# Mutational analysis of a nanobody designed against yeast Bem1

The target was a sequence from the Bem1 protein of *Saccharomyces cerevisiae*: GAMGSSTSGLKTTKIKFYYKDDIFALMLKGDTTYKELRSKIAPRIDTDNFKLQTKLFDGSGEEIKTDSQVSNIIQAKLKISVHDI

The starting binder was a nanobody (VHH): QVQLQESGGGLVQAGGSLRLSCAASGSDISNAIAGWYRQAPGKEREFVAAIAVKNIKFYADSVKGRFTISRDNAKNTVYLQMNSLKPEDTAVYYCAVKLSAESEETYWGQGTQVTVSS

Computed backbone of the complex, before any changes:
Amino acid sequence: GAMGSSTSGLKTTKIKFYYKDDIFALMLKGDTTYKELRSKIAPRIDTDNFKLQTKLFDGSGEEIKTDSQVSNIIQAKLKISVHDI
Amino acid sequence: QVQLQESGGGLVQAGGSLRLSCAASGSDISNAIAGWYRQAPGKEREFVAAIAVKNIKFYADSVKGRFTISRDNAKNTVYLQMNSLKPEDTAVYYCAVKLSAESEETYWGQGTQVTVSS
Repeated sequence: GAMGSSTSGLKTTKIKFYYKDDIFALMLKGDTTYKELRSKIAPRIDTDNFKLQTKLFDGSGEEIKTDSQVSNIIQAKLKISVHDI
Repeated sequence: QVQLQESGGGLVQAGGSLRLSCAASGSDISNAIAGWYRQAPGKEREFVAAIAVKNIKFYADSVKGRFTISRDNAKNTVYLQMNSLKPEDTAVYYCAVKLSAESEETYWGQGTQVTVSS
């Protein structure tokens, strides 16, 4: 229905990022876009040239390229690995 | 602690379908992260699919649109429906489970062979 004015209740989720030997976290809203996510990561690692993957089990995962993938990761509270290109 | 038993593998012609099952015992997996990896001869184990809380699903690009992961909580079982199978899908398929997203421990099944003939 008329939910536009009541969206202020979106909460943030702590998501861990793994880059080389570093681990850092960001608090992300459920509607964070791929572009927004990249803009938050770039200053932490001092580069715009990177790719993102889900860090699921003990192996490889899905490369993250879309808003819907970011939303899914946040909802599932998954970890993300960051790789230089 | 958690034991996983895969079933449903076998020999199938290209274009065919198989449904893999992963029955869990020892813990309820209804809120777990569960998934499938596969390993072909001479290759490294690769991600296939995963299902997380709220039935959020993840797939490798190579299987999107052909494979569907699902969960039956009453049977404590995870499924992989594999359609439009190709010879390159030939591998041993392993079930994997983590009891939560924050868990460090992954439980693995013994594997089930899938062979897709041309």

The site comprised a target loop spanning L56 to E62, the helical residues N72, Q75 and A76, a loop from K77 to K79, and nearby strands. Initially, binder I33, Y37, A96, K98 and T106 surrounded target F57. In the binder's CDR2, V53 and I56 rested against the helix, while F58 met target T54, N72 and L78.

Residues are numbered sequentially along each chain rather than by an antibody scheme. Each variant was built on, and compared with, the best design so far, termed the parent sequence. All structures and outcomes were computational predictions, untested by experiment.

## 1. Variant A34L/A52V/T106I

A34L/A52V/T106I left predicted affinity essentially unchanged and was not retained. In CDR3, I106 preserved the contact with target F57 and also reached D58. Binder positions 34 and 52 still only grazed the target, so their added hydrophobic bulk may have found little to cover.

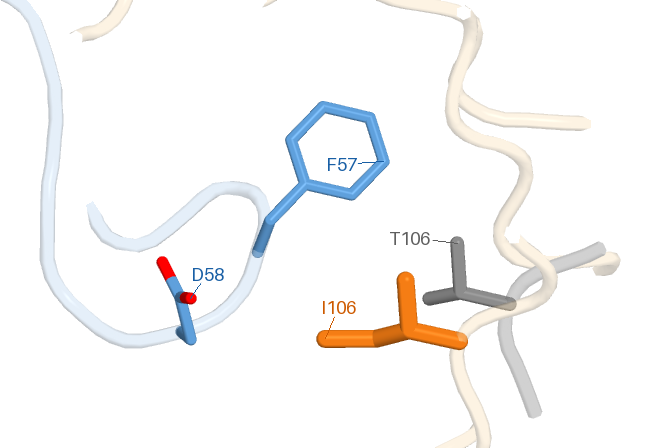
Binder T106I beside target F57 and D58, with the old side chain in gray, the new in orange and target residues in blue. Here and below, any dashes link polar atoms that lie close in one sampled model; only those that persist from model to model count as bonds in the text.

## 2. Variant A96I/E104L

A96I/E104L was predicted to bind about as well as the parent sequence, which was kept. In CDR3, I96 lay against target F57 as alanine had, and position 104 remained unengaged. Binder A50 gained contact with F57, but T106 lost it, and K98 lost its hydrogen bond to the target L56 backbone. These changes may have cancelled out.

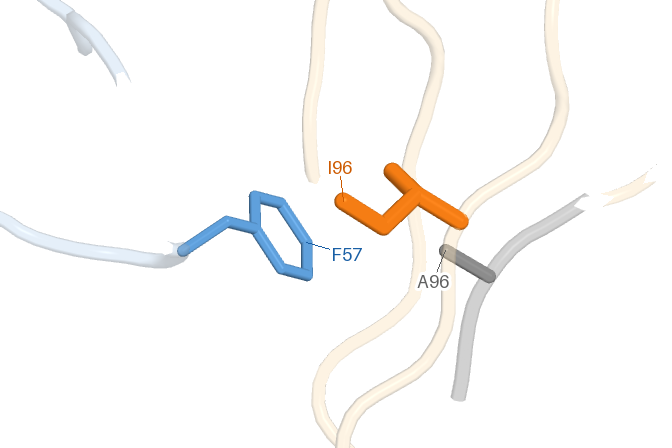
Binder A96I next to target F57.

## 3. Variant V53M/F58R/T106H

Predicted affinity was lower for V53M/F58R/T106H, which was discarded. The original side chains had touched target A76, the T54/N72/L78 patch and F57, respectively. The variant could not be placed reliably on the target, so its contacts offered no explanation.

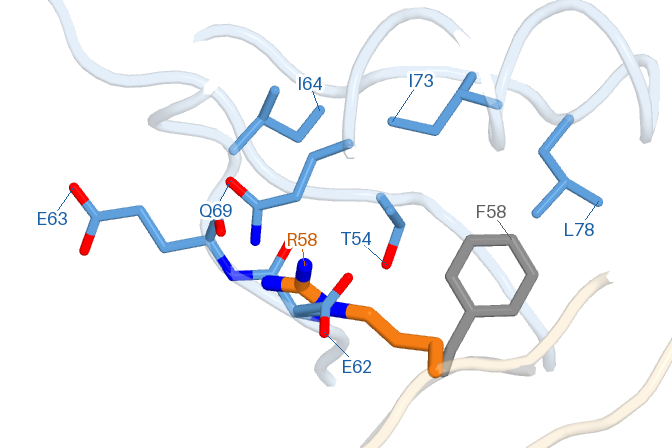
Binder F58R, overlaid on the earlier pose, with target T54, E62, E63, I64, Q69, I73 and L78.

## 4. Variant I33V/A52L/E104Q

I33V/A52L/E104Q was predicted to bind worse and was dropped. In CDR1, the shorter V33 held target F57 but lost L78, which binder L52 now contacted; Q104 merely brushed target K79. Leucine may have been too bulky at position 52, although its effect was not isolated.

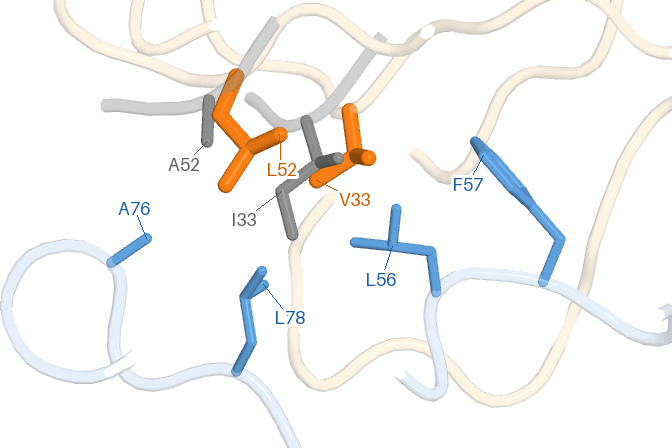
Binder I33V/A52L among target L56, F57, A76 and L78.

## 5. Variant G35D/I56M

With G35D/I56M, predicted affinity fell sharply, and the parent sequence stood. Binder G35 had bordered target F57, while I56 had covered the helix. No dependable binding orientation emerged. A charged aspartate near the hydrophobic ring could be costly, but the methionine might also have contributed.

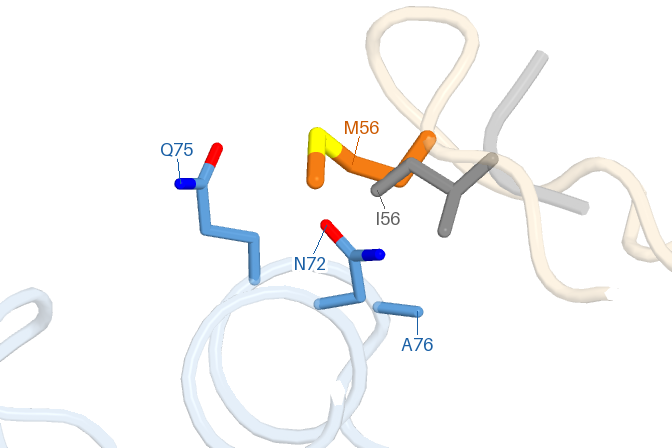
Binder I56M with target N72, Q75 and A76.

## 6. Variant I33T/A52R

I33T/A52R lowered predicted affinity and was set aside. Binder T33 kept target F57 but ceded L78 to R52. Binder I56 also lost target N72, and K98 its bond to the target backbone. Polar and charged replacements plausibly suited this hydrophobic patch poorly.

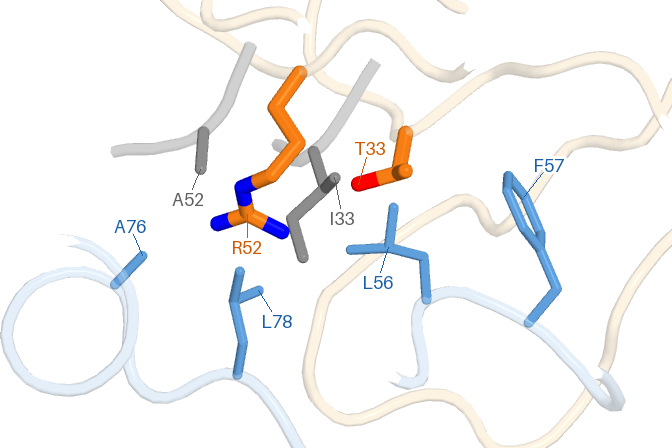
Binder I33T/A52R near target L56, F57, A76 and L78.

## 7. Variant I33V/A50L/K57E

I33V/A50L/K57E made no appreciable difference to predicted affinity and was not adopted. In CDR2, L50 settled against target L56 and F57, which alanine had only skimmed, while E57 stayed peripheral. Losses elsewhere, including the contacts of binder residue 33 with target L78 and binder F58 with target T54, may have offset this gain.

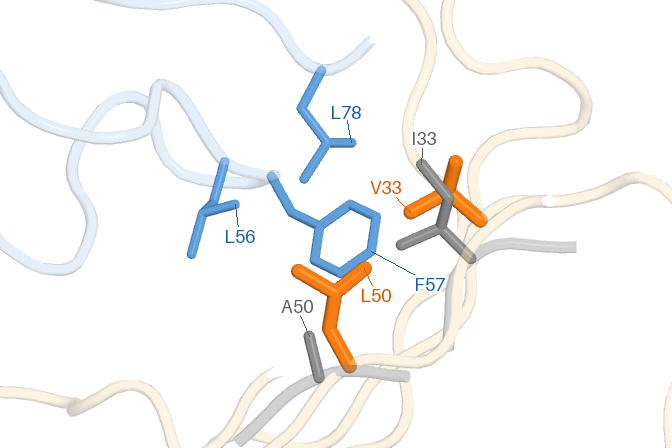
Binder I33V/A50L alongside target L56, F57 and L78.

## 8. Variant F58G/A96V

F58G/A96V was predicted to bind far better and became the parent sequence. Removing the CDR2 ring gave up contacts with target T54, N72 and L78, and the binder shifted, leaving G58 lightly against target L56, S60 and G61. Binder V96 maintained the contact with target F57.

In the framework, Y37 gained a hydrogen bond to the target D58 backbone, F47 moved from target L56 and G61 to F57 and G59, and K64 lost its salt bridge to target E62. Glycine may have made room for the target loop while valine fitted F57 more snugly, but neither mutation was tested alone.

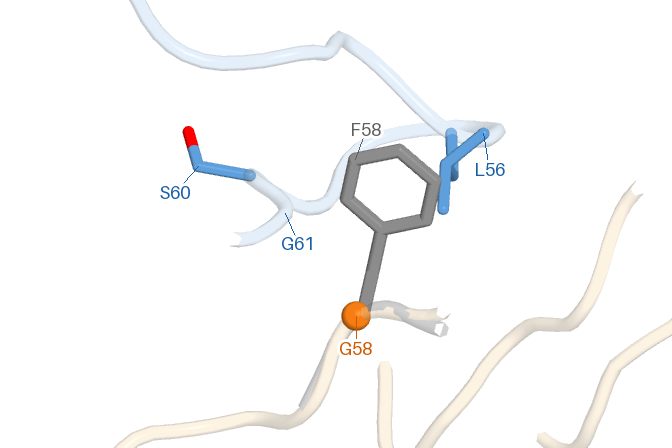
Binder F58G with target L56, S60 and G61, the old binder superimposed on the new pose.

## 9. Variant I33V/K54Y

Predicted affinity was higher with I33V/K54Y, and both mutations were carried forward. In CDR2, Y54 retained lysine's contact with target N72 and hydrogen bond to Q75, and additionally lay against A76. Binder V33 stayed on target F57, although it and I56 relinquished L78. Tyrosine's broad ring may have covered the helix better than a flexible lysine, though V33 could have shared the credit.

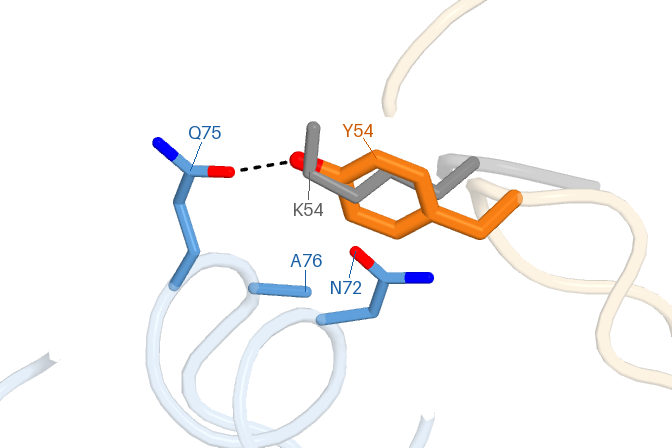
Binder K54Y against target N72, Q75 and A76.

## 10. Variant D28S/E104D

D28S/E104D was predicted to bind much like the parent sequence and was not kept. Neither the CDR1 nor the CDR3 position made a persistent target contact before or after mutation, consistent with the neutral result.

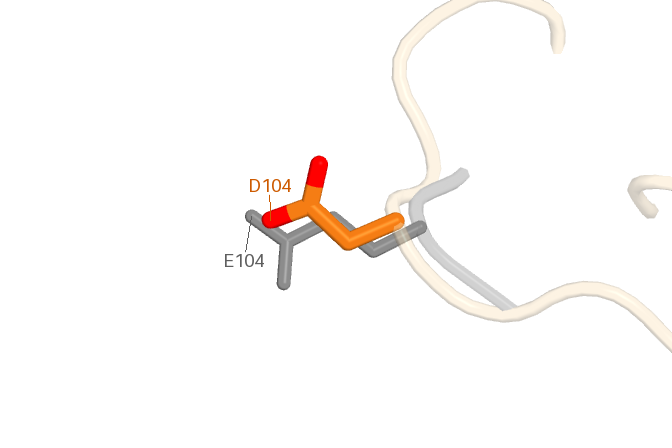
Binder E104D, with no target residue near enough to be drawn.

## 11. Variant Y54K/V96A

The double reversion Y54K/V96A was predicted to bind worse and was rejected. Binder K54 touched target N72 but lacked tyrosine's contact with A76 and bond to Q75. Binder A96 still met target F57, with less hydrophobic surface to offer. Either change could have explained the decline.

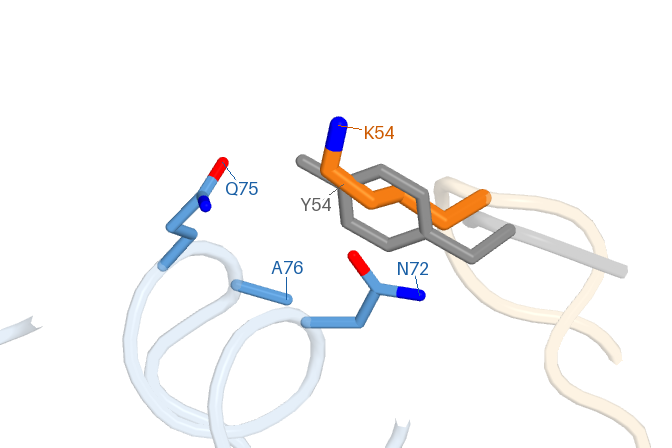
Binder Y54K beside target N72, Q75 and A76.

## 12. Variant Y54I/V96T/E102F

Y54I/V96T/E102F gave a much lower predicted affinity and went no further. It removed the side chains that had hydrogen-bonded to target Q75 and formed a salt bridge with K77, and introduced a hydroxyl where valine had met target F57. The modelled complex was too uncertain to show which change mattered.

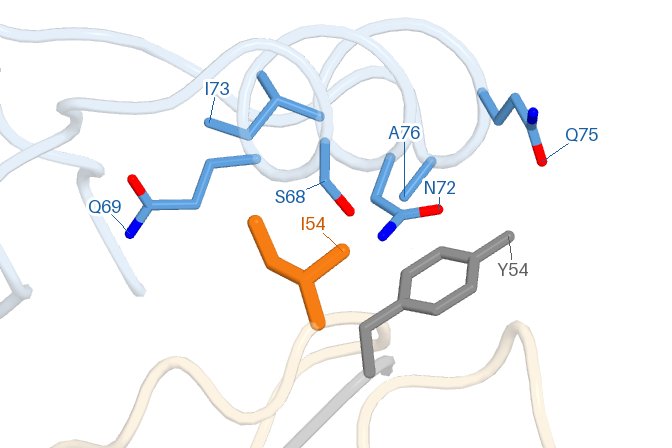
Binder Y54I with target S68, Q69, N72, I73, Q75 and A76.

## 13. Variant A34V/K98S/E104D

A34V/K98S/E104D was predicted to bind better and replaced the parent sequence. In CDR3, S98 stayed against target F57 while removing a positive charge near target K79. Position 104, previously unengaged, formed salt bridges with target K16 and K79, whereas binder V34 remained marginal.

Binder S103 gained a backbone hydrogen bond to K79 and T106 returned to F57, although links from binder K57 to target E62 and the E102 salt bridge to target K77 were lost. Since E104D had made no contact in variant 10, removing K98 may have allowed the aspartate to approach the target lysines.

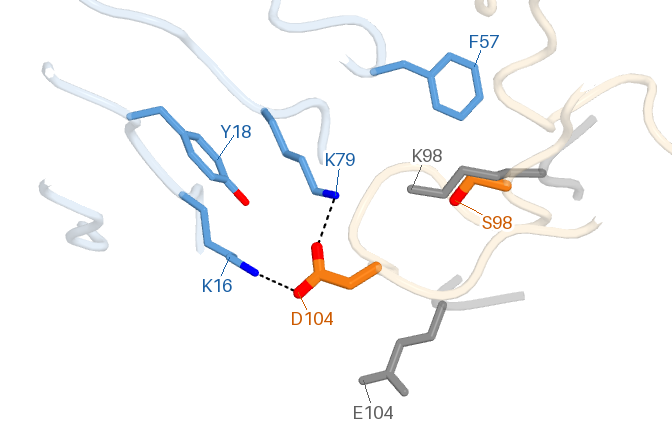
Binder K98S/E104D amid target K16, Y18, F57 and K79.

## 14. Variant G58D/A101F

Predicted affinity dropped steeply for G58D/A101F, which was discarded. Binder D58 pressed against target L56, G59, S60 and G61, and position 101 switched from target L78 to K77. In CDR3, E102 lost target K77, D104 lost K16 and T106 lost F57. Both a charge crowded against the loop and a disturbed CDR3 were plausible causes.

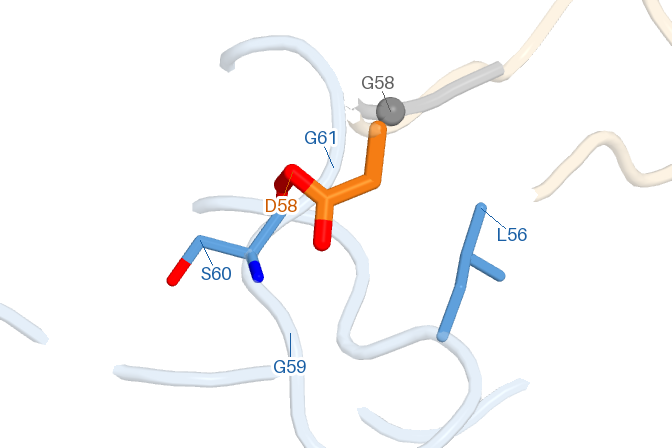
Binder G58D next to target L56, G59, S60 and G61.

## 15. Variant K57V/G58D

K57V/G58D was predicted to bind far worse, leaving the parent sequence in place. Binder V57 stayed as peripheral as lysine, while binder D58 contacted target G61 and hydrogen-bonded to its backbone. Together with variant 14, this implicated the aspartate, whose bulk or loss of hydration may have outweighed the new bond.

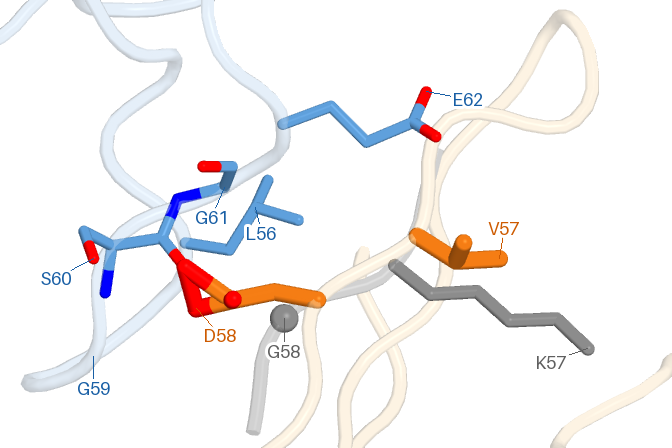
Binder K57V/G58D with target L56, G59, S60, G61 and E62.

## 16. Variant Y54S/V96A

For Y54S/V96A, predicted affinity was much lower, and neither mutation was retained. The short binder S54 no longer reached target N72 or Q75. Binder A96 stayed on target F57, but T106 left it. New contacts from binder V53 to target A76 and E102 to target K77 apparently did not compensate. The drop exceeded that of variant 11, suggesting that helix contact mattered, although the parent sequences differed.

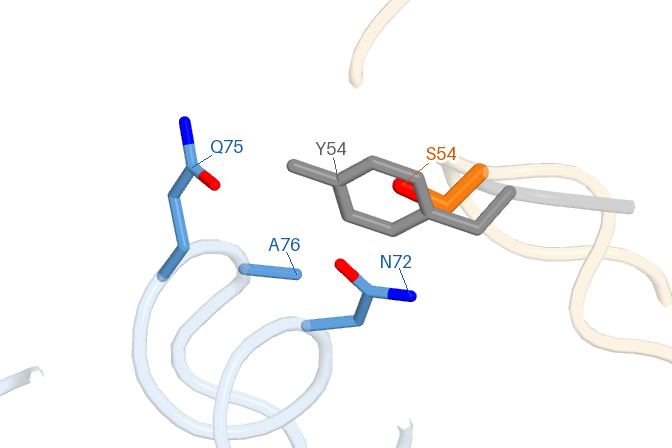
Binder Y54S near target N72, Q75 and A76.

## The final design and the preferences of the site

Variant 13 was the best overall and was predicted to bind far better than the starting nanobody. It carried I33V/A34V/K54Y/F58G/A96V/K98S/E104D, and its interface was modelled with confidence.

Its sequence was: QVQLQESGGGLVQAGGSLRLSCAASGSDISNAVVGWYRQAPGKEREFVAAIAVYNIKGYADSVKGRFTISRDNAKNTVYLQMNSLKPEDTAVYYCVVSLSAESDETYWGQGTQVTVSS

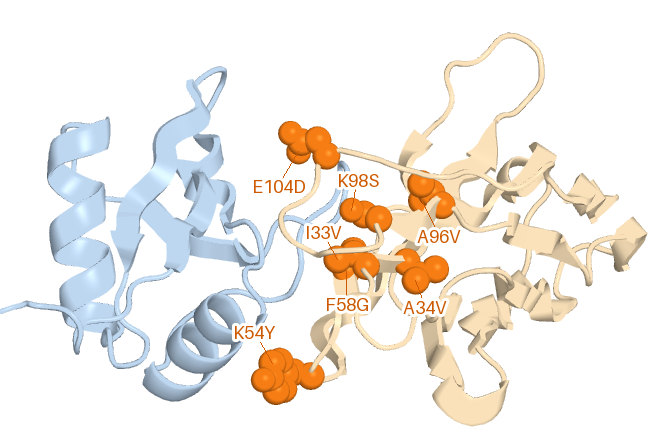
The final complex, with the target in pale blue, the binder in pale orange and side chains differing from the start as orange spheres.

The predictions favored enclosing target F57 with the binder's aromatic Y37 and F47 and compact side chains at V33, A50, V96, S98 and T106, with Y37 also hydrogen-bonding to target D58. Around this core, they favored glycine at binder position 58 beside the target loop and tyrosine at 54 against the helix. Near target K16 and K79, they preferred a neutral binder residue 98 combined with an acidic 104.

The predictions disfavored charged residues at binder position 58, long side chains at 52, and replacing Y54 and V96 together. Aspartate at 35 and phenylalanine at 101 or 102 were also suspect, while extra hydrophobic bulk at 50 or 106 brought no evident benefit. Because every variant combined mutations, these preferences remained inferences, but they pointed to close fit and complementary charge rather than simply more contact.